Nanobody mutations against a bacterial four helix bundle protein

The target was a four helix bundle protein from bacteria.

Target sequence: MFRFKKFQVYKDSKEFVKFCENVISKTKINHNKDLTVQIRRAMLSVILNIAEGSGCDTDKEFSRFLEISLRSVYEIVAAFDFAYDINLISELSFKEIENKAEQICKQLNGFRRSLKNKNVQL

Starting nanobody, numbered sequentially along the chain: QVQLVESGGGLVQAGGSLRLSCAASGFIFVIILTAWYRQAPGKEREWVAAIFSLRGSKRYADSVKGRFTISRDNAKNTVYLQMNSLKPEDTAVYYCNVETLDSSFDLLEYWGQGTQVTVSA

Predicted complex (target, then binder):
Amino acid sequence: MFRFKKFQVYKDSKEFVKFCENVISKTKINHNKDLTVQIRRAMLSVILNIAEGSGCDTDKEFSRFLEISLRSVYEIVAAFDFAYDINLISELSFKEIENKAEQICKQLNGFRRSLKNKNVQL
Amino acid sequence: QVQLVESGGGLVQAGGSLRLSCAASGFIFVIILTAWYRQAPGKEREWVAAIFSLRGSKRYADSVKGRFTISRDNAKNTVYLQMNSLKPEDTAVYYCNVETLDSSFDLLEYWGQGTQVTVSA
């Protein structure tokens, strides 16, 4: 029934947010309450919008949820970029986040493109 | 540990209504969705309805659309299934299922013990 579990982008997004959580826990970000809350909210938004979007009746609505997931990935990158700017993480840690996020963005955009191609009337 | 307790089952005449509750207790890091399943005697378990946690999107099996409504009360950590216009074929044990993420972001699934719904002709 719940097809989102089979999507590669869902599996990879879970690994991405696990990586982000590890960075938060092992760095000075963990001591900045407001920043930590914002990053974790965006992390959950990536995963939960994929799951909920897959439950929609139409591919058009599913694509809209995937867009929200994509924007949440941008929020994560922006928040870690800020964390780097204020010396809460190293440049290496930020670059790892950015590289992993790029792969998720490619997968989300590819998925959205495939849904638009299937958006032919019945 | 995490426990799901269904309640609200019972015996009702055809055309009647029942409201099932699924109350969750224990620590849950993140809920993805809550679903109701049912299993009639001699039949395989079938999905009935689901509600997603983030935006509250709802899904229904075709056999119950227009008659059943799933809803959530976040303050009580409880999901409800309002069953109207009940038919004898709705007779089954109804199970609550919760799909979650643990703090390591691994999928973790919970099931309740079930509640009997019997609809008499």
């Amino acid at each position: 029934m719940f097809r989102f579990k089979k999507f590669q982008v869902y599996k990879d997004s879970k690994e991405f947010v696990k990586f982000c959580e590890n960075v938060i826990s092992k760095t000075k970000i963990n001591h900045n309450k407001d920043l930590t809350v914002q990053i974790r909210r965006a992390m959950l938004s990536v995963i939960l919008n994929i799951a909920e979007g897959s439950g929609c009746d139409t591919d058009k609505e599913f694509s809209r949820f995937l867009e929200i997931s994509l924007r949440s990935v941008y929020e994560i990158v922006a928040a870690f970029d800020f964390a780097y700017d204020i010396n809460l993480i190293s440049e290496l840690s930020f670059k790892e986040i950015e590289n992993k996020a790029e792969q998720i963005c490619k997968q989300l955009n590819g998925f959205r493109r495939s849904l638009k191609n299937k958006n032919v009337q019945l | 540990q995490v426990q799901l307790v269904e309640s609200g089952g019972g015996l009702v005449q055809a055309g009647g209504s029942l409201r099932l509750s699924c109350a969750a207790s224990g620590f849950i890091f993140v809920i993805i969705l809550t679903a109701w399943y049912r299993q009639a005697p001699g039949k395989e378990r079938e999905w009935v309805a689901a509600i997603f946690s983030l935006r509250g999107s709802k899904r229904y099996a075709d056999s119950v659309k227009g008659r059943f409504t799933i809803s959530r009360d976040n303050a009580k950590n409880t999901v409800y299934l309002q069953m109207n216009s009940l038919k004898p074929e709705d007779t089954a044990v109804y199970y609550c299922n919760v799909e979650t993420l643990d703090s390591s972001f691994d999928l973790l699934e919970y099931w309740g013990q079930g509640t009997q719904v019997t609809v008499s002709a």

All structures and effects were computed by comparing predicted complexes, and none was measured.

Trial 1 was S57T+F105W. With both in place, the binder was predicted to far outperform the starting sequence. In CDR3, Phe105 had lain against target Val17, Glu21, Met43 and Leu44, and the larger Trp kept these contacts while also reaching target Lys18. In CDR2, Thr57 preserved the hydrogen bonds that Ser made to target Glu52 and added a contact with target Cys56. Both mutations plausibly covered more surface, though this trial could not divide the credit. The double mutant became the parent sequence.

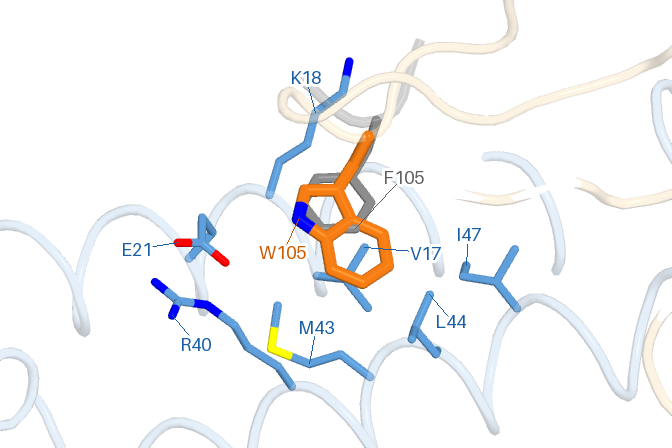
F105W, with the old side chain gray, the new one orange, and target residues including Val17, Lys18, Glu21, Met43 and Leu44 blue. Each close-up shows one of several predicted models, with close polar atoms joined by dashes; the description keeps to bonds found in a majority of the models.

Trial 2 tested D106G, and the computed verdict was an impaired binder. Asp106 in CDR3 had formed a salt bridge with target Lys18, whereas Gly only grazed that lysine. Losing the charge pair was the likely cost, perhaps along with a floppier loop. Asp106 was retained.

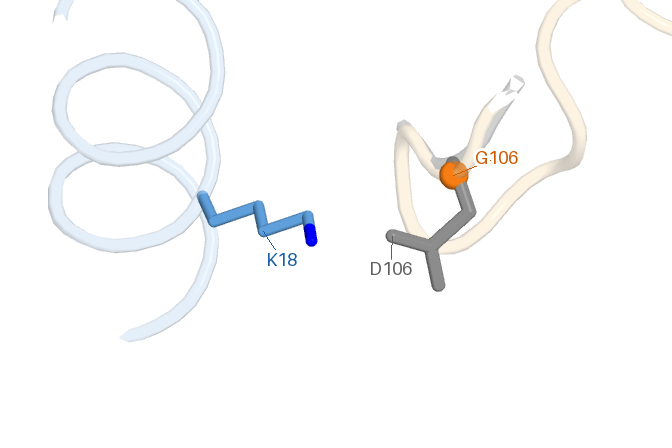
D106G beside target Lys18.

In trial 3, L54K+D106F produced much weaker predicted binding than the parent sequence. Leu54 in CDR2 had rested on target Leu48 and Asn49, with a backbone hydrogen bond to Glu52, while binder Asp106 had paired with target Lys18. The variant could not be placed reliably on the target, so its contacts were unknown. Putting a charge on a partly nonpolar patch and removing a salt bridge could each have hurt. Neither mutation was kept.

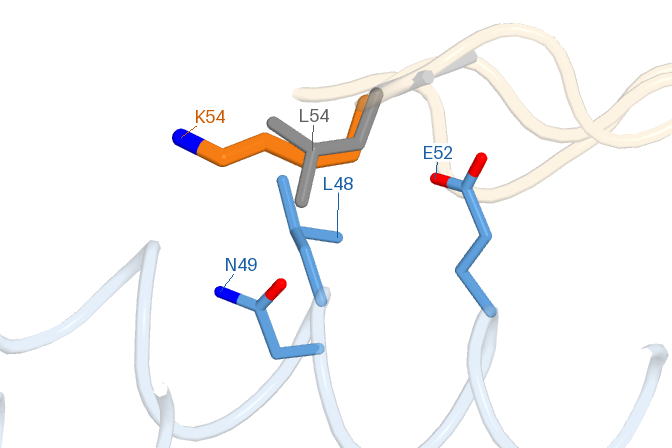
L54K with target Leu48, Asn49 and Glu52.

Trial 4 introduced L107R, and modelled binding resembled that of the parent sequence. Leu107 in CDR3 had leaned on target Lys5, and Arg put a positive charge near that same lysine. The expected repulsion brought no clear penalty, possibly because both side chains are long and flexible. The mutation was not carried forward.

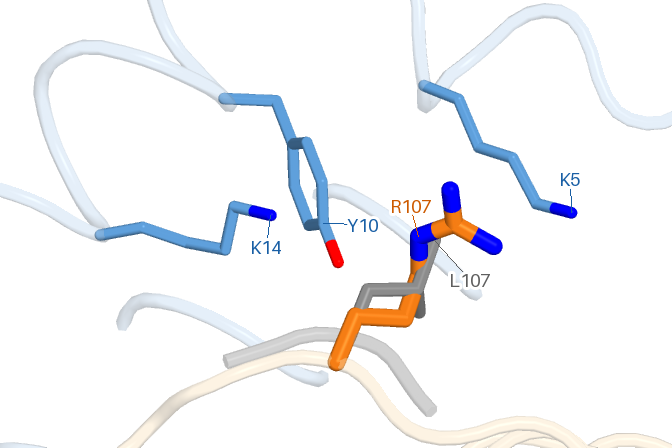
L107R with target Lys5, Tyr10 and Lys14.

For trial 5, T57Y+W105S, the predicted outcome was a large loss of affinity. Thr57 had hydrogen bonded to target Glu52 and touched Cys56, and Trp105 had covered the target patch around Val17, Met43 and Leu44. No dependable model of the new complex emerged. Ser was probably too small and polar to replace the indole, and Tyr may have been too bulky beside Glu52, but their effects were not separated. Both were discarded.

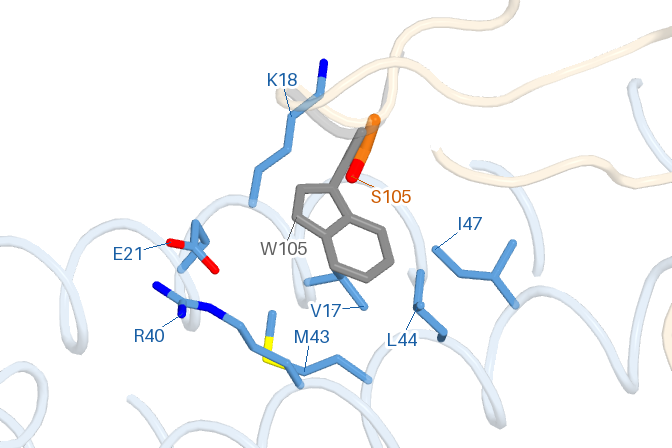
W105S facing target residues including Val17, Lys18, Glu21, Met43 and Leu44.

In trial 6, the binder carrying T57S+S104G showed a loss of predicted affinity compared with the parent sequence. Ser57 kept the hydrogen bonds to target Glu52 but gave up the contact with Cys56. Position 104 in CDR3 merely brushed target Lys18, whether as Ser or Gly. The contacts pointed toward the missing methyl group of Thr, although added flexibility from Gly could also have mattered. The parent sequence stood.

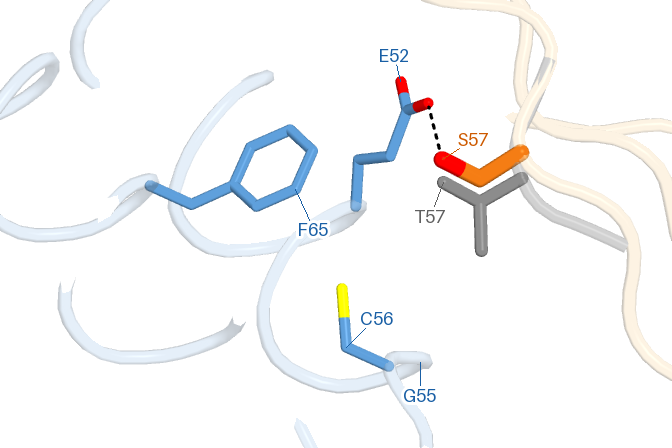
T57S with target Glu52, Gly55, Cys56 and Phe65.

Trial 7 was V30T. With it in place, the binder was predicted to match the parent sequence. Val30 in CDR1 had contacted target Leu44 and Leu48, and Thr contacted both as well. Their similar branched shapes probably explained why a hydroxyl was tolerated beside the two leucines. The mutation was not adopted.

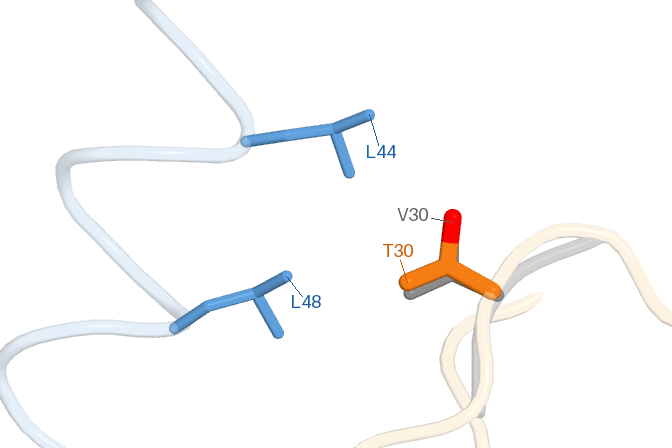
V30T beside target Leu44 and Leu48.

Trial 8 tested V30A, and the computed verdict was an improved binder. Ala30 still met target Leu44 but no longer reached Leu48, so the contacts alone did not explain the gain. Since Val and Thr had behaved alike, one possibility was that a small, unbranched residue let CDR1 settle more comfortably. V30A joined the parent sequence.

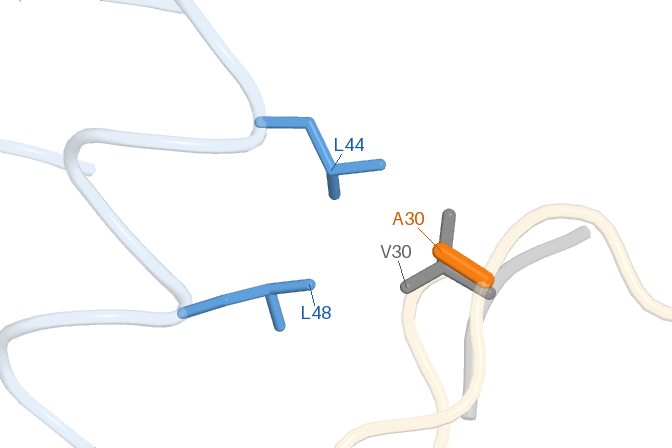
V30A beside target Leu44 and Leu48.

In trial 9, L54A produced weaker predicted binding. Ala54 held the backbone hydrogen bond to target Glu52 but lost the packing of Leu against target Leu48 and Asn49. Elsewhere, binder Phe52 gained a contact with target Phe2, and binder Arg59 gained a hydrogen bond to the backbone of target Gly55. Binder Trp47 and Thr57 lost touch with target Phe2 and Cys56, respectively. These rearrangements apparently did not make up for the missing hydrophobic bulk, and Leu54 stayed.

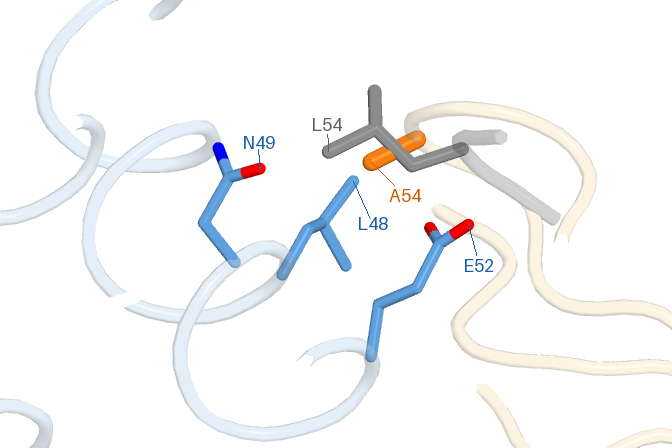
L54A with target Leu48, Asn49 and Glu52.

Trial 10 combined F52R+G56A, and modelled binding trailed far behind that of the parent sequence. In CDR2, binder Phe52 had lain over target Ala51, Glu52 and Gly55, and binder Gly56 had made a backbone hydrogen bond to target Glu52. The variant's placement was too uncertain to assign contacts. Arg may have fitted poorly where a flat ring covered small residues, and Ala may have strained a turn that needed Gly. Neither could be blamed alone, and both were dropped.

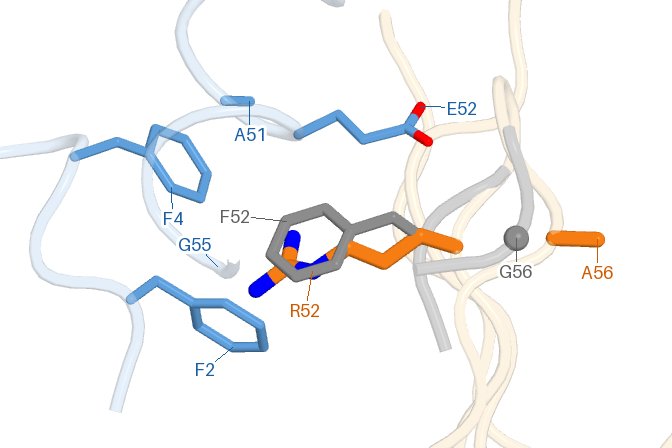
F52R+G56A with target Phe2, Phe4, Ala51, Glu52 and Gly55.

For trial 11, S104D, the predicted outcome was essentially no change in affinity. Like Ser, Asp104 had only marginal contact with target Lys18 and formed no salt bridge. The new charge was presumably too poorly placed to pair with the lysine. Ser104 remained.

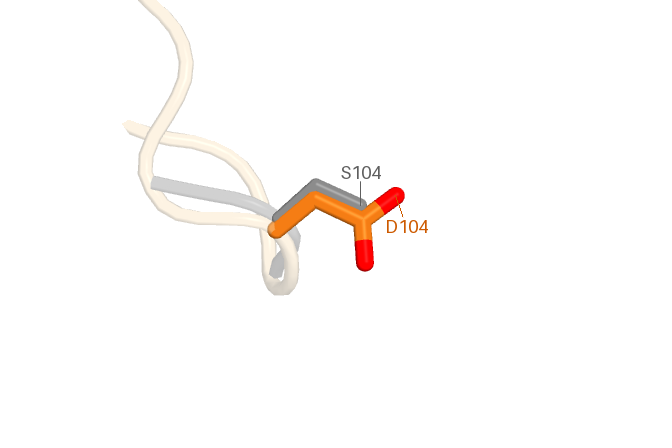
S104D, with no target residue near enough to be drawn.

In trial 12, the binder carrying T57S alone showed a loss of predicted affinity relative to the parent sequence. Again the hydrogen bonds to target Glu52 survived and the contact with target Cys56 disappeared, while binder Arg59 picked up a hydrogen bond to the backbone of target Gly55. This isolated a preference for Thr, whose methyl group may have supplied packing or steadied the hydroxyl. It also suggested that T57S could account for the loss in trial 6. Thr57 was kept.

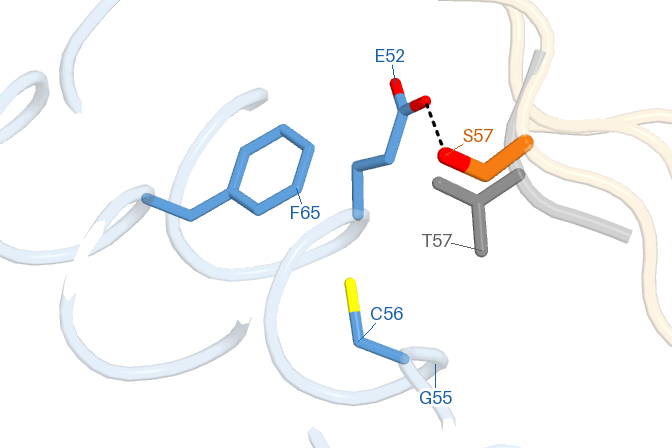
T57S near target Glu52, Gly55, Cys56 and Phe65.

Trial 13 was L107D. With it in place, the binder was predicted to outperform the parent sequence. Where Leu had rested on target Lys5, Asp107 sat against target Tyr10 and Lys14, forming a hydrogen bond with the first and a salt bridge with the second. An acid seemed to exploit this lysine-rich area in a way that neither Leu nor Arg could. The gain came despite the loss of contacts from binder Trp47 to target Phe2 and from binder Thr57 to target Cys56. L107D entered the parent sequence.

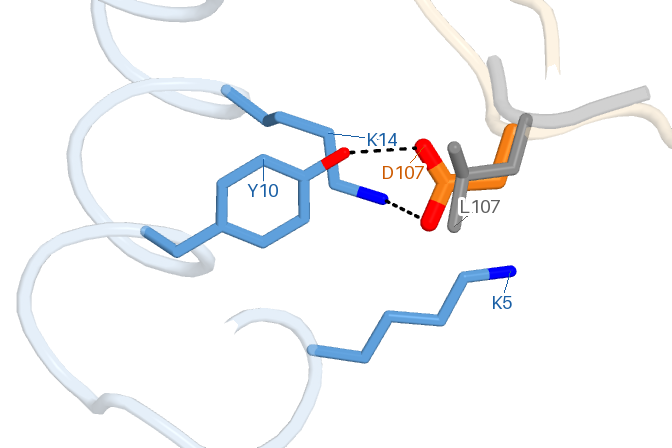
L107D with target Lys5, Tyr10 and Lys14.

Trial 14 tested A50N, and the computed verdict was an equivalent binder. Position 50 in CDR2 touched target Phe2 as either Ala or Asn. There appeared to be room for the amide, but it found no new polar partner. Ala50 was left in place.

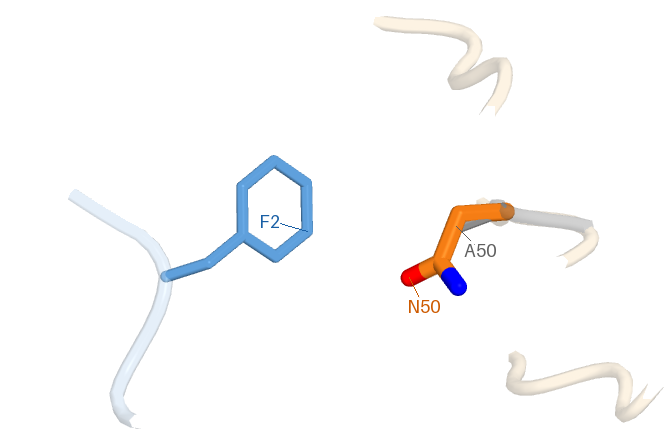
A50N beside target Phe2.

In trial 15, S104A left predicted binding about the same. Ala104, like Ser, scarcely reached target Lys18. Together with S104D, this suggested that the side chain here contributed little to the interface. The parent sequence was unchanged.

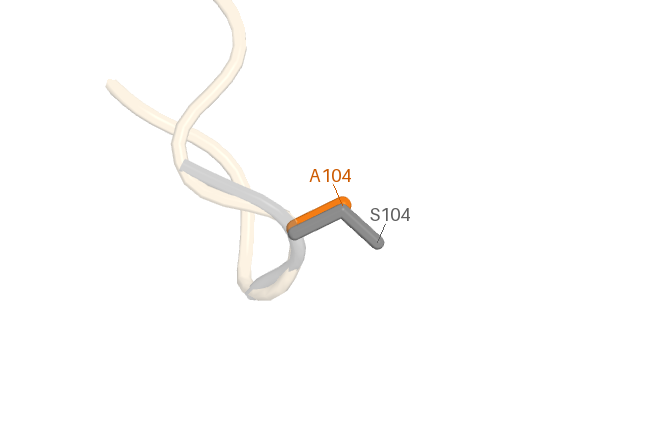
S104A, with no target residue close enough to be shown.

The best design carried V30A+S57T+F105W+L107D. Its complex was modelled with confidence, and it was predicted to bind far better than the starting nanobody.

Final sequence: QVQLVESGGGLVQAGGSLRLSCAASGFIFAIILTAWYRQAPGKEREWVAAIFSLRGTKRYADSVKGRFTISRDNAKNTVYLQMNSLKPEDTAVYYCNVETLDSSWDDLEYWGQGTQVTVSA

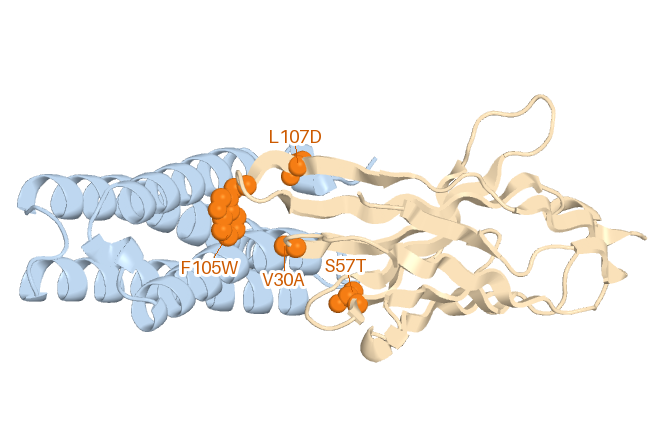
The final complex, with the target pale blue, the binder pale orange, and the side chains that differ from the start as orange spheres.

Against this target, the predictions favored a large aromatic residue at binder position 105. Trp there covered target Val17, Lys18, Met43 and Leu44, and in the final model it also hydrogen bonded to Glu21, although it was only ever tested alongside a mutation at 57. They favored acids right after it, with Asp106 paired to target Lys18 and Asp107 to target Lys14 and Tyr10. An acid at 104, lacking a close partner, added nothing.

In CDR2, the predictions favored keeping the backbone of binder residues 54 to 57 hydrogen bonded to target Glu52, with a hydrophobic Leu at 54 and Thr over Ser at 57. In CDR1, they preferred a small Ala at 30 beside target Leu44. Binder Ile32, Leu33 and Leu101 made further nonpolar contacts and Glu99 paired with target Lys5, but these were not tested. The changes to avoid, on this computed evidence, were trimming Leu54 or Thr57 and removing the acid at 106. The largest predicted losses came from double mutations that included a charged or small polar residue in place of binder Phe52, Leu54 or Trp105.